The target is a YCII-related domain-containing protein, and the sequence here may be one domain of it. The site is a mostly helical surface with flanking loops, where hydrophobic side chains lie among acidic and polar ones.

Target sequence: MFVISLTYKKPLADVELHLAAHIAYLDAYYAKGVFIASGRKVPRTGGVIFAKAESRAVLEAILQQDPFYIEDVVEFDVVEFVPTKAAPGLEQLIEVL

Starting design, an 81-residue minibinder: SNLEGMSEEEKEELLRELLAALVSNLRTFRRRLRAAGGDGERRASLRRRINRTKNIIKRVLREFGYSKEEARAFVRAVLAS

Structure prediction before any mutation:
Amino acid sequence: MFVISLTYKKPLADVELHLAAHIAYLDAYYAKGVFIASGRKVPRTGGVIFAKAESRAVLEAILQQDPFYIEDVVEFDVVEFVPTKAAPGLEQLIEVL
Amino acid sequence: SNLEGMSEEEKEELLRELLAALVSNLRTFRRRLRAAGGDGERRASLRRRINRTKNIIKRVLREFGYSKEEARAFVRAVLAS
């Protein structure tokens, strides 16, 4: 499982030019079950995505399709982890070692 | 091994979709590099993104069962087209 940190690296006006395309990209990968949750950072310096993918390489291929990546308006930081505990109702996130 | 909840046909379609997008990015970044003129920082950034895209293509192909030689040949074919 992955946590993806997106940090704005250009002025907000440049980021906003690509926001609609970015949202459409997120919706496509939510529909495929790849993206689980996402939201804005506090303070609002970027965003965070939770994702499931077969591997880091597959995830990186998916992230390269993000209009924010293509237009170079964000920096990505990817953390991979093994979810060994989950809240009641979210047990499907738990990975067997 | 399987991607979550996917048949072999669904995995093959995912691979095709990922490769098509990566190839499109590779072509876009190469076009931008040719157009960048003397902007050294922009050119260096585009070269890094091109190399990253090439490496991701090869890694994805390897994970889907392609050999190292097949993955390299695929990238060469894209760059030649």
């Amino acid at each position: 499982m992955f946590v993806i940190s997106l940090t704005y690296k250009k002025p907000l006006a440049d980021v906003e030019l690509h926001l609609a395309a970015h949202i459409a990209y997120l919706d496509a990968y939510y529909a495929k079950g790849v993206f689980i949750a996402s939201g804005r950072k506090v303070p609002r310096t970027g965003g965070v995505i939770f994702a499931k993918a077969e591997s880091r390489a597959v995830l990186e291929a998916i992230l390269q399709q993000d209009p924010f990546y293509i237009e170079d308006v964000v920096e990505f930081d990817v953390v991979e982890f093994v979810p060994t505990k989950a809240a009641p109702g979210l047990e499907q996130l738990i990975e067997v070692l | 091994s399987n991607l979550e909840g996917m048949s072999e046909e669904e995995k093959e379609e995912l691979l095709r979709e990922l490769l098509a997008a990566l190839v499109s990015n590779l072509r876009t970044f190469r076009r931008r590099l040719r157009a960048a003129g003397g902007d050294g920082e922009r050119r260096a950034s585009l070269r890094r993104r091109i190399n990253r895209t090439k490496n991701i293509i090869k890694r994805v192909l390897r994970e889907f069962g392609y050999s190292k030689e097949e993955a390299r040949a695929f990238v060469r074919a894209v760059l030649a087209s």

All structures and binding outcomes here come from computational prediction, and none is measured in an experiment.

Two binder helices cover the target stretch from Glu54 to Asp72. Leu18, Leu22 and Phe29 of the first helix rest on target Val58, Ala61, Gln64, Tyr69 and Ile70, while the second runs alongside, from Arg49 near target Asp72 to Glu63 at target Ser55. Mutations always refer to the binder. Each candidate is built on and compared with the baseline, the best design so far.

The first candidate is Leu3Asn/Phe29Met. Leu3, in the opening loop, lies against target Glu54, and Phe29 against target Tyr69 and Ile70. The predicted outcome for engagement of the target is essentially no change, so the baseline stays. Neither new residue holds a steady contact, though binder Thr53 now packs against target Gln64. The two lost contacts appear dispensable in this combination.

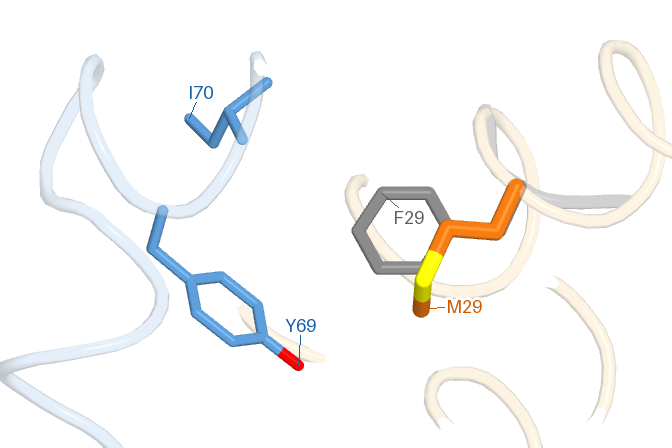
Phe29Met beside target Tyr69 and Ile70, with the old side chain gray, the new one orange and target residues blue. In every panel, a dashed line is a polar contact in that particular model; the discussion ignores those that don't recur across predictions.

Leu3Asn/Phe29Ile replaces the same two residues, partners of target Glu54, Tyr69 and Ile70. Relative to the baseline, the candidate is predicted to be a poorer binder. Asn3 only grazes target Lys52, Ile29 finds no steady partner, and binder Arg49 stops packing against target Tyr69. With Asn3 common to both candidates, the difference points to position 29, where branched isoleucine may fit less easily than flexible methionine.

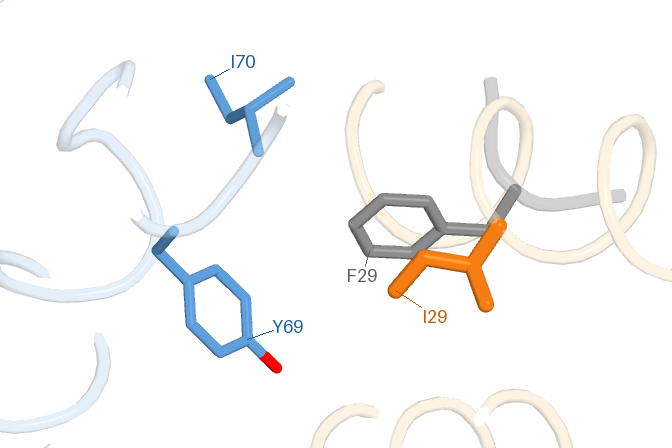
Phe29Ile with target Tyr69 and Ile70.

In Asn2Arg/Glu63Asp, loop residue Asn2 starts out brushing target Glu54, and second-helix Glu63 hydrogen-bonds to target Ser55. On a quick pass, the pair seems to help predicted binding, and it becomes the baseline. Arg2 lies along target Glu54 and hydrogen-bonds to the backbone of target Ala53, while Asp63 keeps the serine bond with a shorter reach. A positive charge plausibly suits this acidic edge, but either mutation could be responsible.

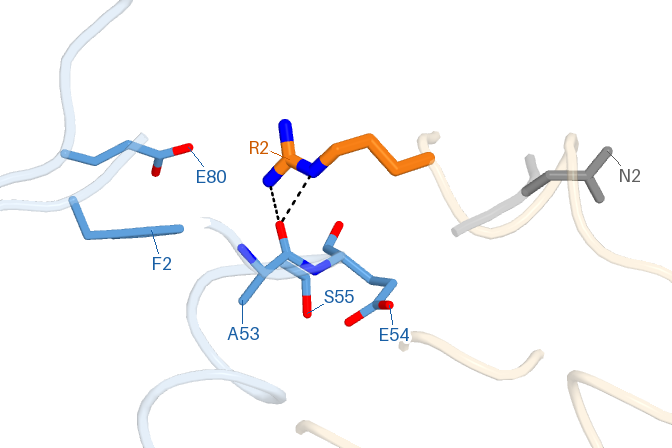
Asn2Arg near target Ala53, Glu54 and Ser55, with the old binder laid onto the new pose.

Asp63Tyr changes the residue bonded to target Ser55. With this variant, binding is expected to decrease, and Asp63 stays. The ring lies against target Glu54, Ser55 and Val58, but the hydrogen bond goes, as does binder Leu3's contact with target Glu54. Added bulk seems a poor exchange for a carboxylate that accepts a bond from serine.

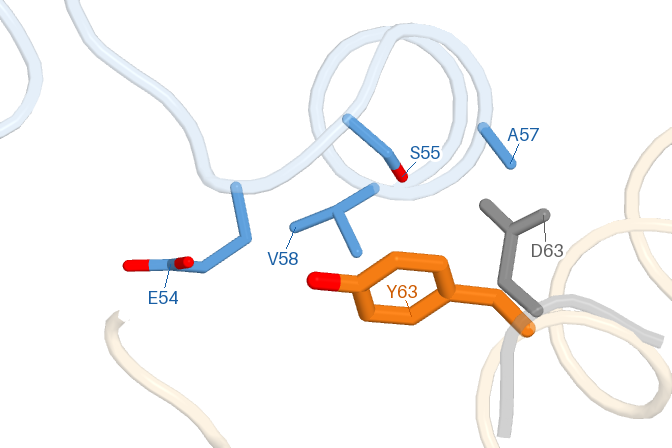
Asp63Tyr among target Glu54, Ser55, Ala57 and Val58.

Arg49Ile/Val60Phe alters two second-helix positions. Arg49 hydrogen-bonds to the backbone of target Tyr69 and Ile70 and forms a salt bridge with target Asp72; Val60 sits on target Ala57. The modelled outcome for engagement is a large loss. Ile49 only skims target Tyr69 and Asp72, and Phe60 lands on target Val58 and Ala61. Binder Leu18 shifts from target Val58 to Ile62, and binder Glu17 loses its salt bridge to target Lys32. Both missing polar bonds and crowding by the ring may contribute.

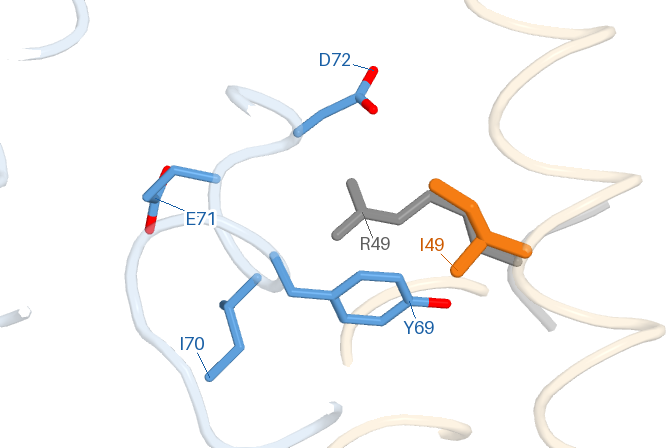
Arg49Ile beside target Tyr69, Ile70, Glu71 and Asp72.

Next is Leu3Ile/Arg59Gln. Leu3 touches target Glu54, while second-helix Arg59 pairs with target Glu60 but also sits near the like-charged target Arg56. The candidate is predicted to bind about as well as the baseline, which stands. Ile3 keeps the loop contact, and Gln59 has only glancing contact with target Ala57 and Glu60. Removing an attraction and a repulsion together may roughly cancel.

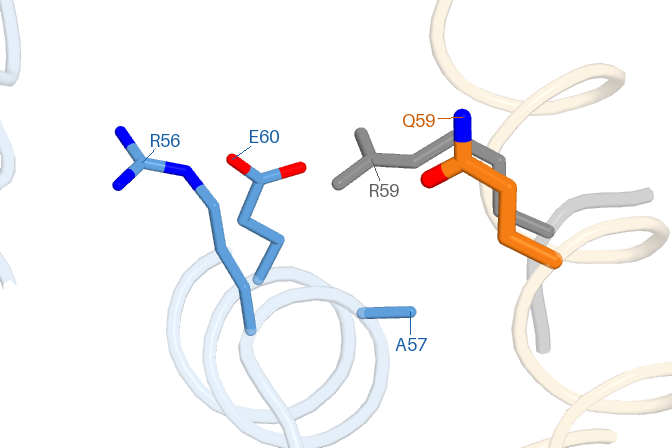
Arg59Gln facing target Arg56, Ala57 and Glu60.

Arg49Val changes only the arginine that binds target Asp72 and the backbone of target Tyr69 and Ile70. At first look, it hurts predicted binding. Val49 retains just some packing against target Tyr69. Valine has neither the charge nor the side-chain donors to serve a carboxylate and backbone carbonyls, which likely explains the drop.

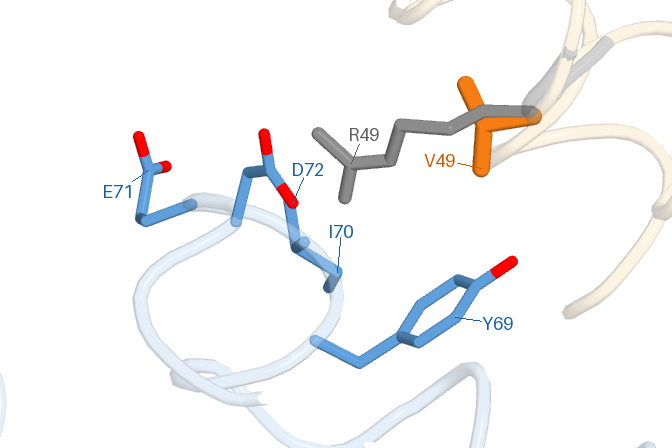
Arg49Val with target Tyr69, Ile70, Glu71 and Asp72.

Leu3Asn/Arg49Ile swaps the loop residue on target Glu54 and the arginine spanning target Tyr69, Ile70 and Asp72. Binding is expected to fall far below the baseline. Asn3 has no lasting contact, and Ile49 hardly reaches target Tyr69. Since Asn3 is tolerated alongside Met29, the loss of arginine's polar bonds is the likelier main cause.

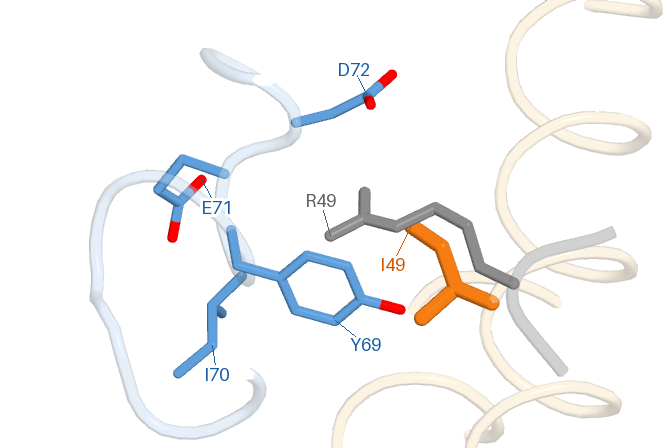
Arg49Ile near target Tyr69, Ile70 and Asp72.

Arg2Asn/Ile50Arg restores the original residue where Arg2 meets target Ala53 and Glu54, and changes second-helix Ile50, which has no steady target partner. Predicted engagement comes out about unchanged, and neither mutation is kept. Asn2 makes a backbone-to-backbone hydrogen bond with target Glu54, Arg50 stays clear of the target, and binder Arg49 loses its bond to target Tyr69. The loop can apparently attach without arginine, which weakens the case for crediting Arg2 with the earlier gain.

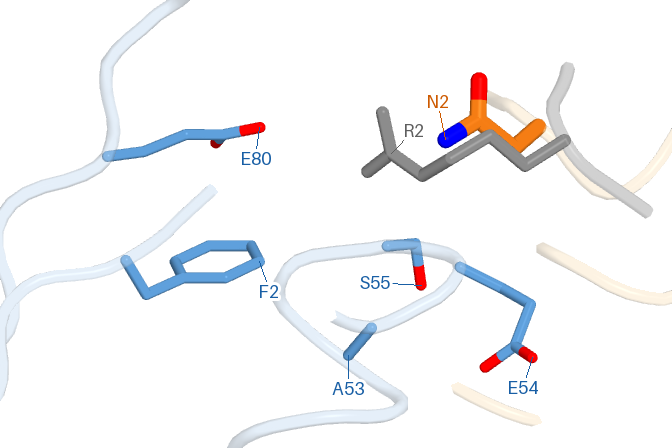
Arg2Asn beside target Ala53, Glu54 and Ser55.

Asn25Ser/Thr53Tyr involves both helices at target Gln64: Asn25 hydrogen-bonds to its backbone, and Thr53 also bonds to that residue. The pair makes a much poorer predicted binder. The variant cannot be placed reliably on the target, so its contacts are unknown. Serine may be too short or tyrosine too large, but the two effects cannot be separated.

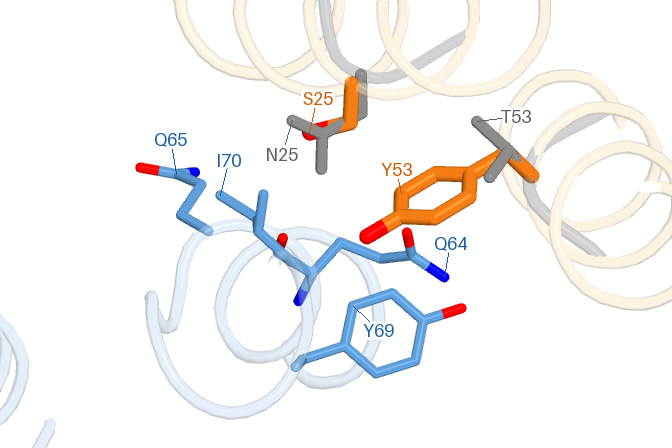
Asn25Ser/Thr53Tyr near target Gln64, Gln65, Tyr69 and Ile70, with the variant laid onto the earlier design's pose.

Leu18Tyr changes a first-helix residue resting on target Val58 and Ala61. A quick read suggests that it hurts predicted binding. Tyr18 keeps target Val58 but trades Ala61 for Ile62. A rigid ring with a polar tip probably fits this small hydrophobic patch less well than an aliphatic chain.

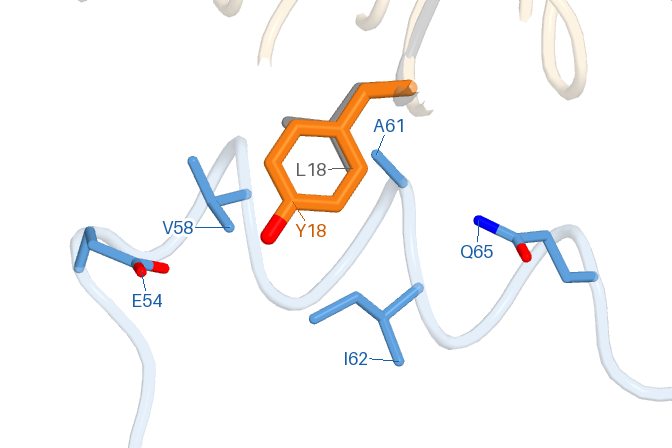
Leu18Tyr among target Val58, Ala61, Ile62 and Gln65.

Arg49Glu/Ile56Val replaces the arginine paired with target Asp72 and the second-helix isoleucine lying on target Glu60, Ala61 and Gln64. Here binding is expected to decrease sharply. Val56 keeps all three partners. Glu49 hydrogen-bonds to target Tyr69 but puts a negative charge beside target Asp72, and binder Thr53 loses its bond to target Gln64. Losing arginine's bonds and adding repulsion is a likely cause, though the smaller valine may contribute.

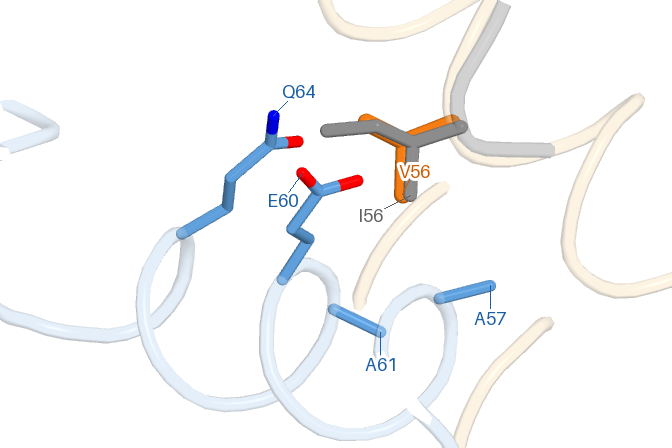
Ile56Val over target Ala57, Glu60, Ala61 and Gln64.

In Thr53Ser/Arg59Phe, the outgoing threonine bonds to target Gln64, and the arginine sits near target Arg56 and Glu60. The computed outcome for engagement is a loss. Ser53 preserves the hydrogen bond, binder Asn25 adds contact with target Ile70, and Phe59 merely brushes target Ala57. Glutamine at 59 also gives up the salt bridge without an evident cost, so a nonpolar ring near charged residues, or threonine's missing methyl, is the more plausible problem.

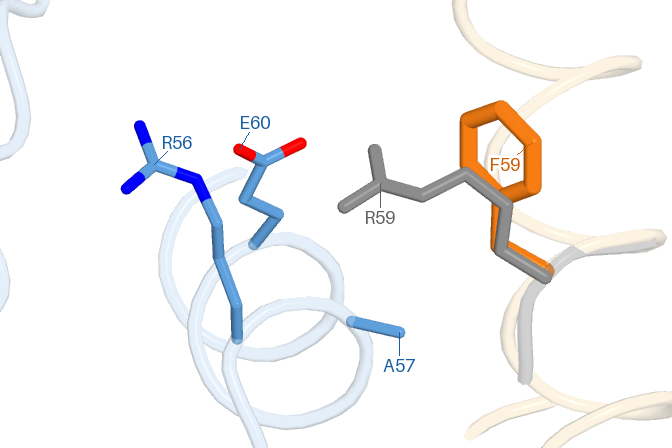
Arg59Phe facing target Arg56, Ala57 and Glu60.

Arg52Gln changes a second-helix residue in only light contact with target Gln64 and Tyr69. It yields a better predicted binder and is carried into the baseline. Gln52 hydrogen-bonds to target Tyr69, although binder Arg48 now approaches the like-charged target Lys9. The shorter, neutral amide seems to suit this spacing, turning a loose contact into a specific one.

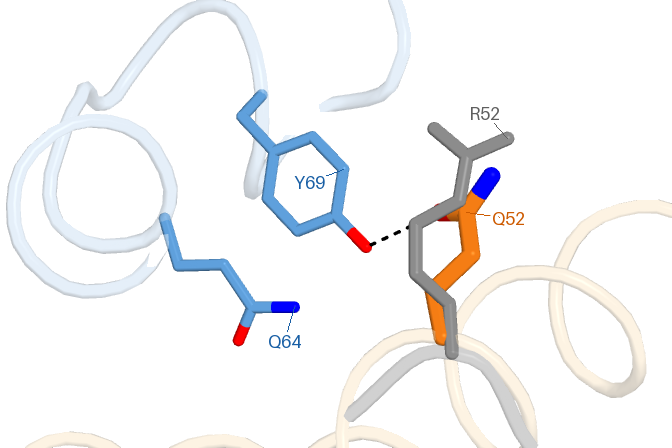
Arg52Gln with target Gln64 and Tyr69.

Leu14Ala/Arg32Tyr alters opposite ends of the first helix. Leu14 rests on target Glu54, while Arg32 bonds to the backbone of target Ile70 and forms a salt bridge with target Glu71. On a quick pass, predicted binding suffers badly. Ala14 loses contact, and Tyr32 offers only a hydrogen bond to target Glu71. The helix probably loosens at both ends, with each mutation's share unknown.

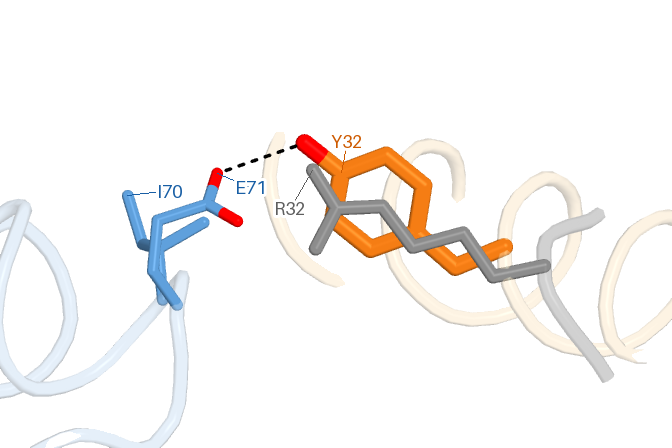
Arg32Tyr beside target Ile70 and Glu71.

Met6Leu changes a loop residue that just grazes target Glu54. Binding is expected to stay level, and Met6 remains. Leu6 makes the same faint contact, so this peripheral position seems indifferent to the exchange of one hydrophobic chain for another.

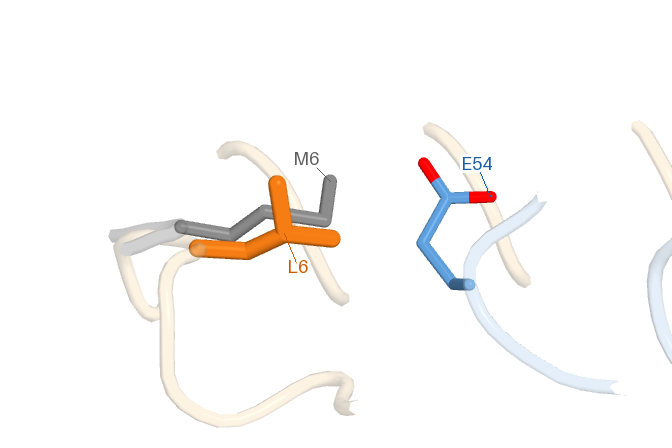
Met6Leu near target Glu54.

Leu18Met/Asn25Asp modifies the first helix, where Leu18 covers target Val58 and Ala61 and Asn25 bonds to the backbone of target Gln64. The predicted outcome is about the same engagement, leaving the baseline in place. Met18 keeps both partners and adds target Ile62, and binder Phe64 meets target Val58. Asp25, lacking an amide donor, loses the backbone bond. Extra packing may offset that loss, or both mutations may be mild.

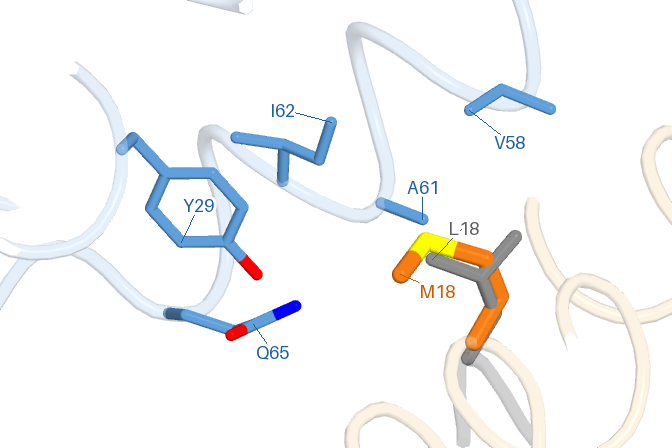
Leu18Met among target Val58, Ala61, Ile62 and Gln65.

Arg2Tyr replaces a loop arginine that, in the current baseline, only skims target Glu54. The result is a poorer predicted binder, and Arg2 stays. Tyr2 makes no steady contact. So small a change in contacts does not explain the drop well, though a polar side chain such as arginine or asparagine may suit this edge better than a ring.

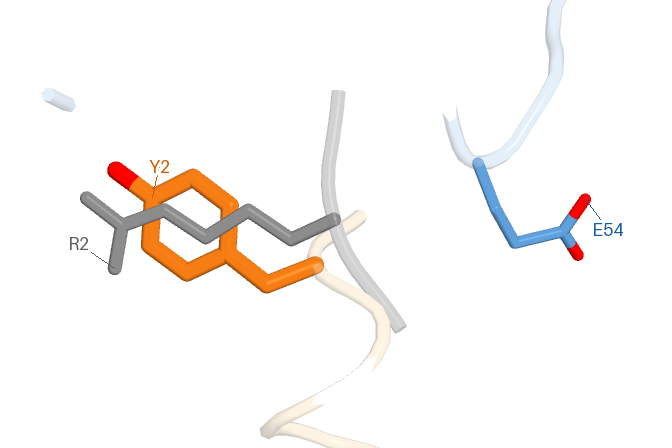
Arg2Tyr near target Glu54.

Leu3Ile/Ile56Leu exchanges isomers at two sites: Leu3 lies on target Glu54, and Ile56 on target Glu60, Ala61 and Gln64. At first look, the pair helps predicted binding, and it becomes the baseline. Ile3 lightly touches target Glu54, Ser55 and Val58, while Leu56 keeps its partners and adds target Ala57. Binder Phe64 packs against target Val58, and binder Arg48 no longer crowds target Lys9. Leucine, branching farther from the backbone, may cover the two alanines better. Ile3 appears in an earlier neutral pair, which hints at Leu56 as the source without isolating it.

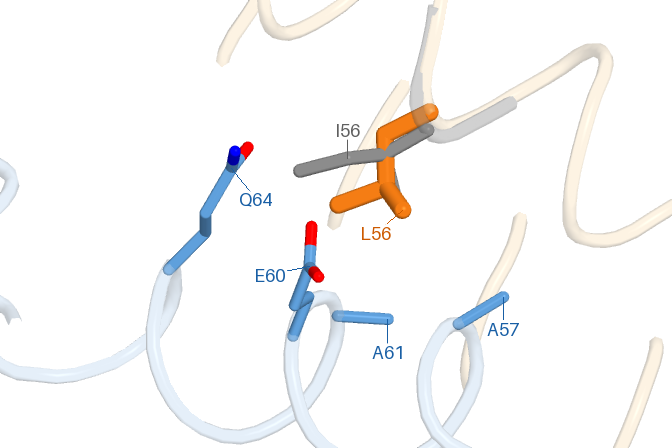
Ile56Leu over target Ala57, Glu60, Ala61 and Gln64.

That candidate is the best overall, carrying Asn2Arg, Leu3Ile, Arg52Gln, Ile56Leu and Glu63Asp. It is predicted to bind far better than the start, with a confidently modelled interface in which binder Arg2 also forms a salt bridge with target Glu95 and binder Ser45 hydrogen-bonds to target Asp72.

Final design: SRIEGMSEEEKEELLRELLAALVSNLRTFRRRLRAAGGDGERRASLRRRINQTKNLIKRVLRDFGYSKEEARAFVRAVLAS

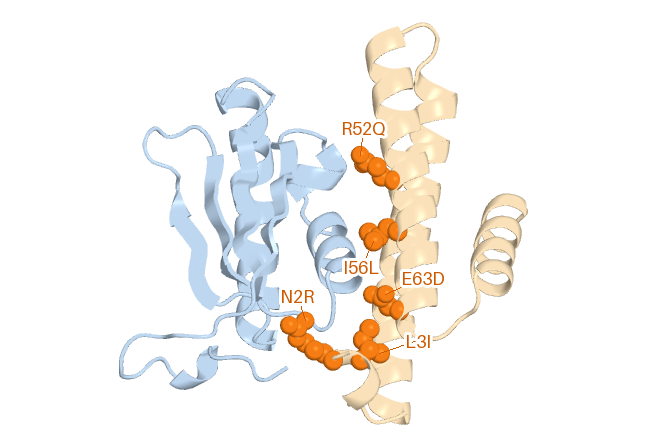
The whole final complex, with the target pale blue, the binder pale orange and side chains that differ from the start as orange spheres.

The predictions favor a hydrophobic center held between polar ends. Binder Leu18, Leu22, Leu56, Val60 and Phe64 cover target Ala57, Val58 and Ala61, with leucine or perhaps methionine preferred at 18 and leucine at 56. At one end, Arg49 is the best-supported requirement, supplying hydrogen bonds to the backbone of target Tyr69 and Ile70 beside acidic Asp72. Arg32 plays a similar part at target Ile70 and Glu71, though it is never changed alone. Nearby, a neutral amide at 52 is favored for target Tyr69, and Phe29 packs against that residue. At the other end, a small acid at 63 bonds to target Ser55, and Leu14 and Arg2 lie along target Glu54.

The predictions argue against short hydrophobic or acidic residues at 49, tyrosine at 2, 18 or 63, and probably isoleucine at 29. Aromatic rings at 32, 53, 59 and 60 appear only in paired mutations, but each of those pairs lowers predicted binding. Binder positions 3, 6 and 50 look more forgiving.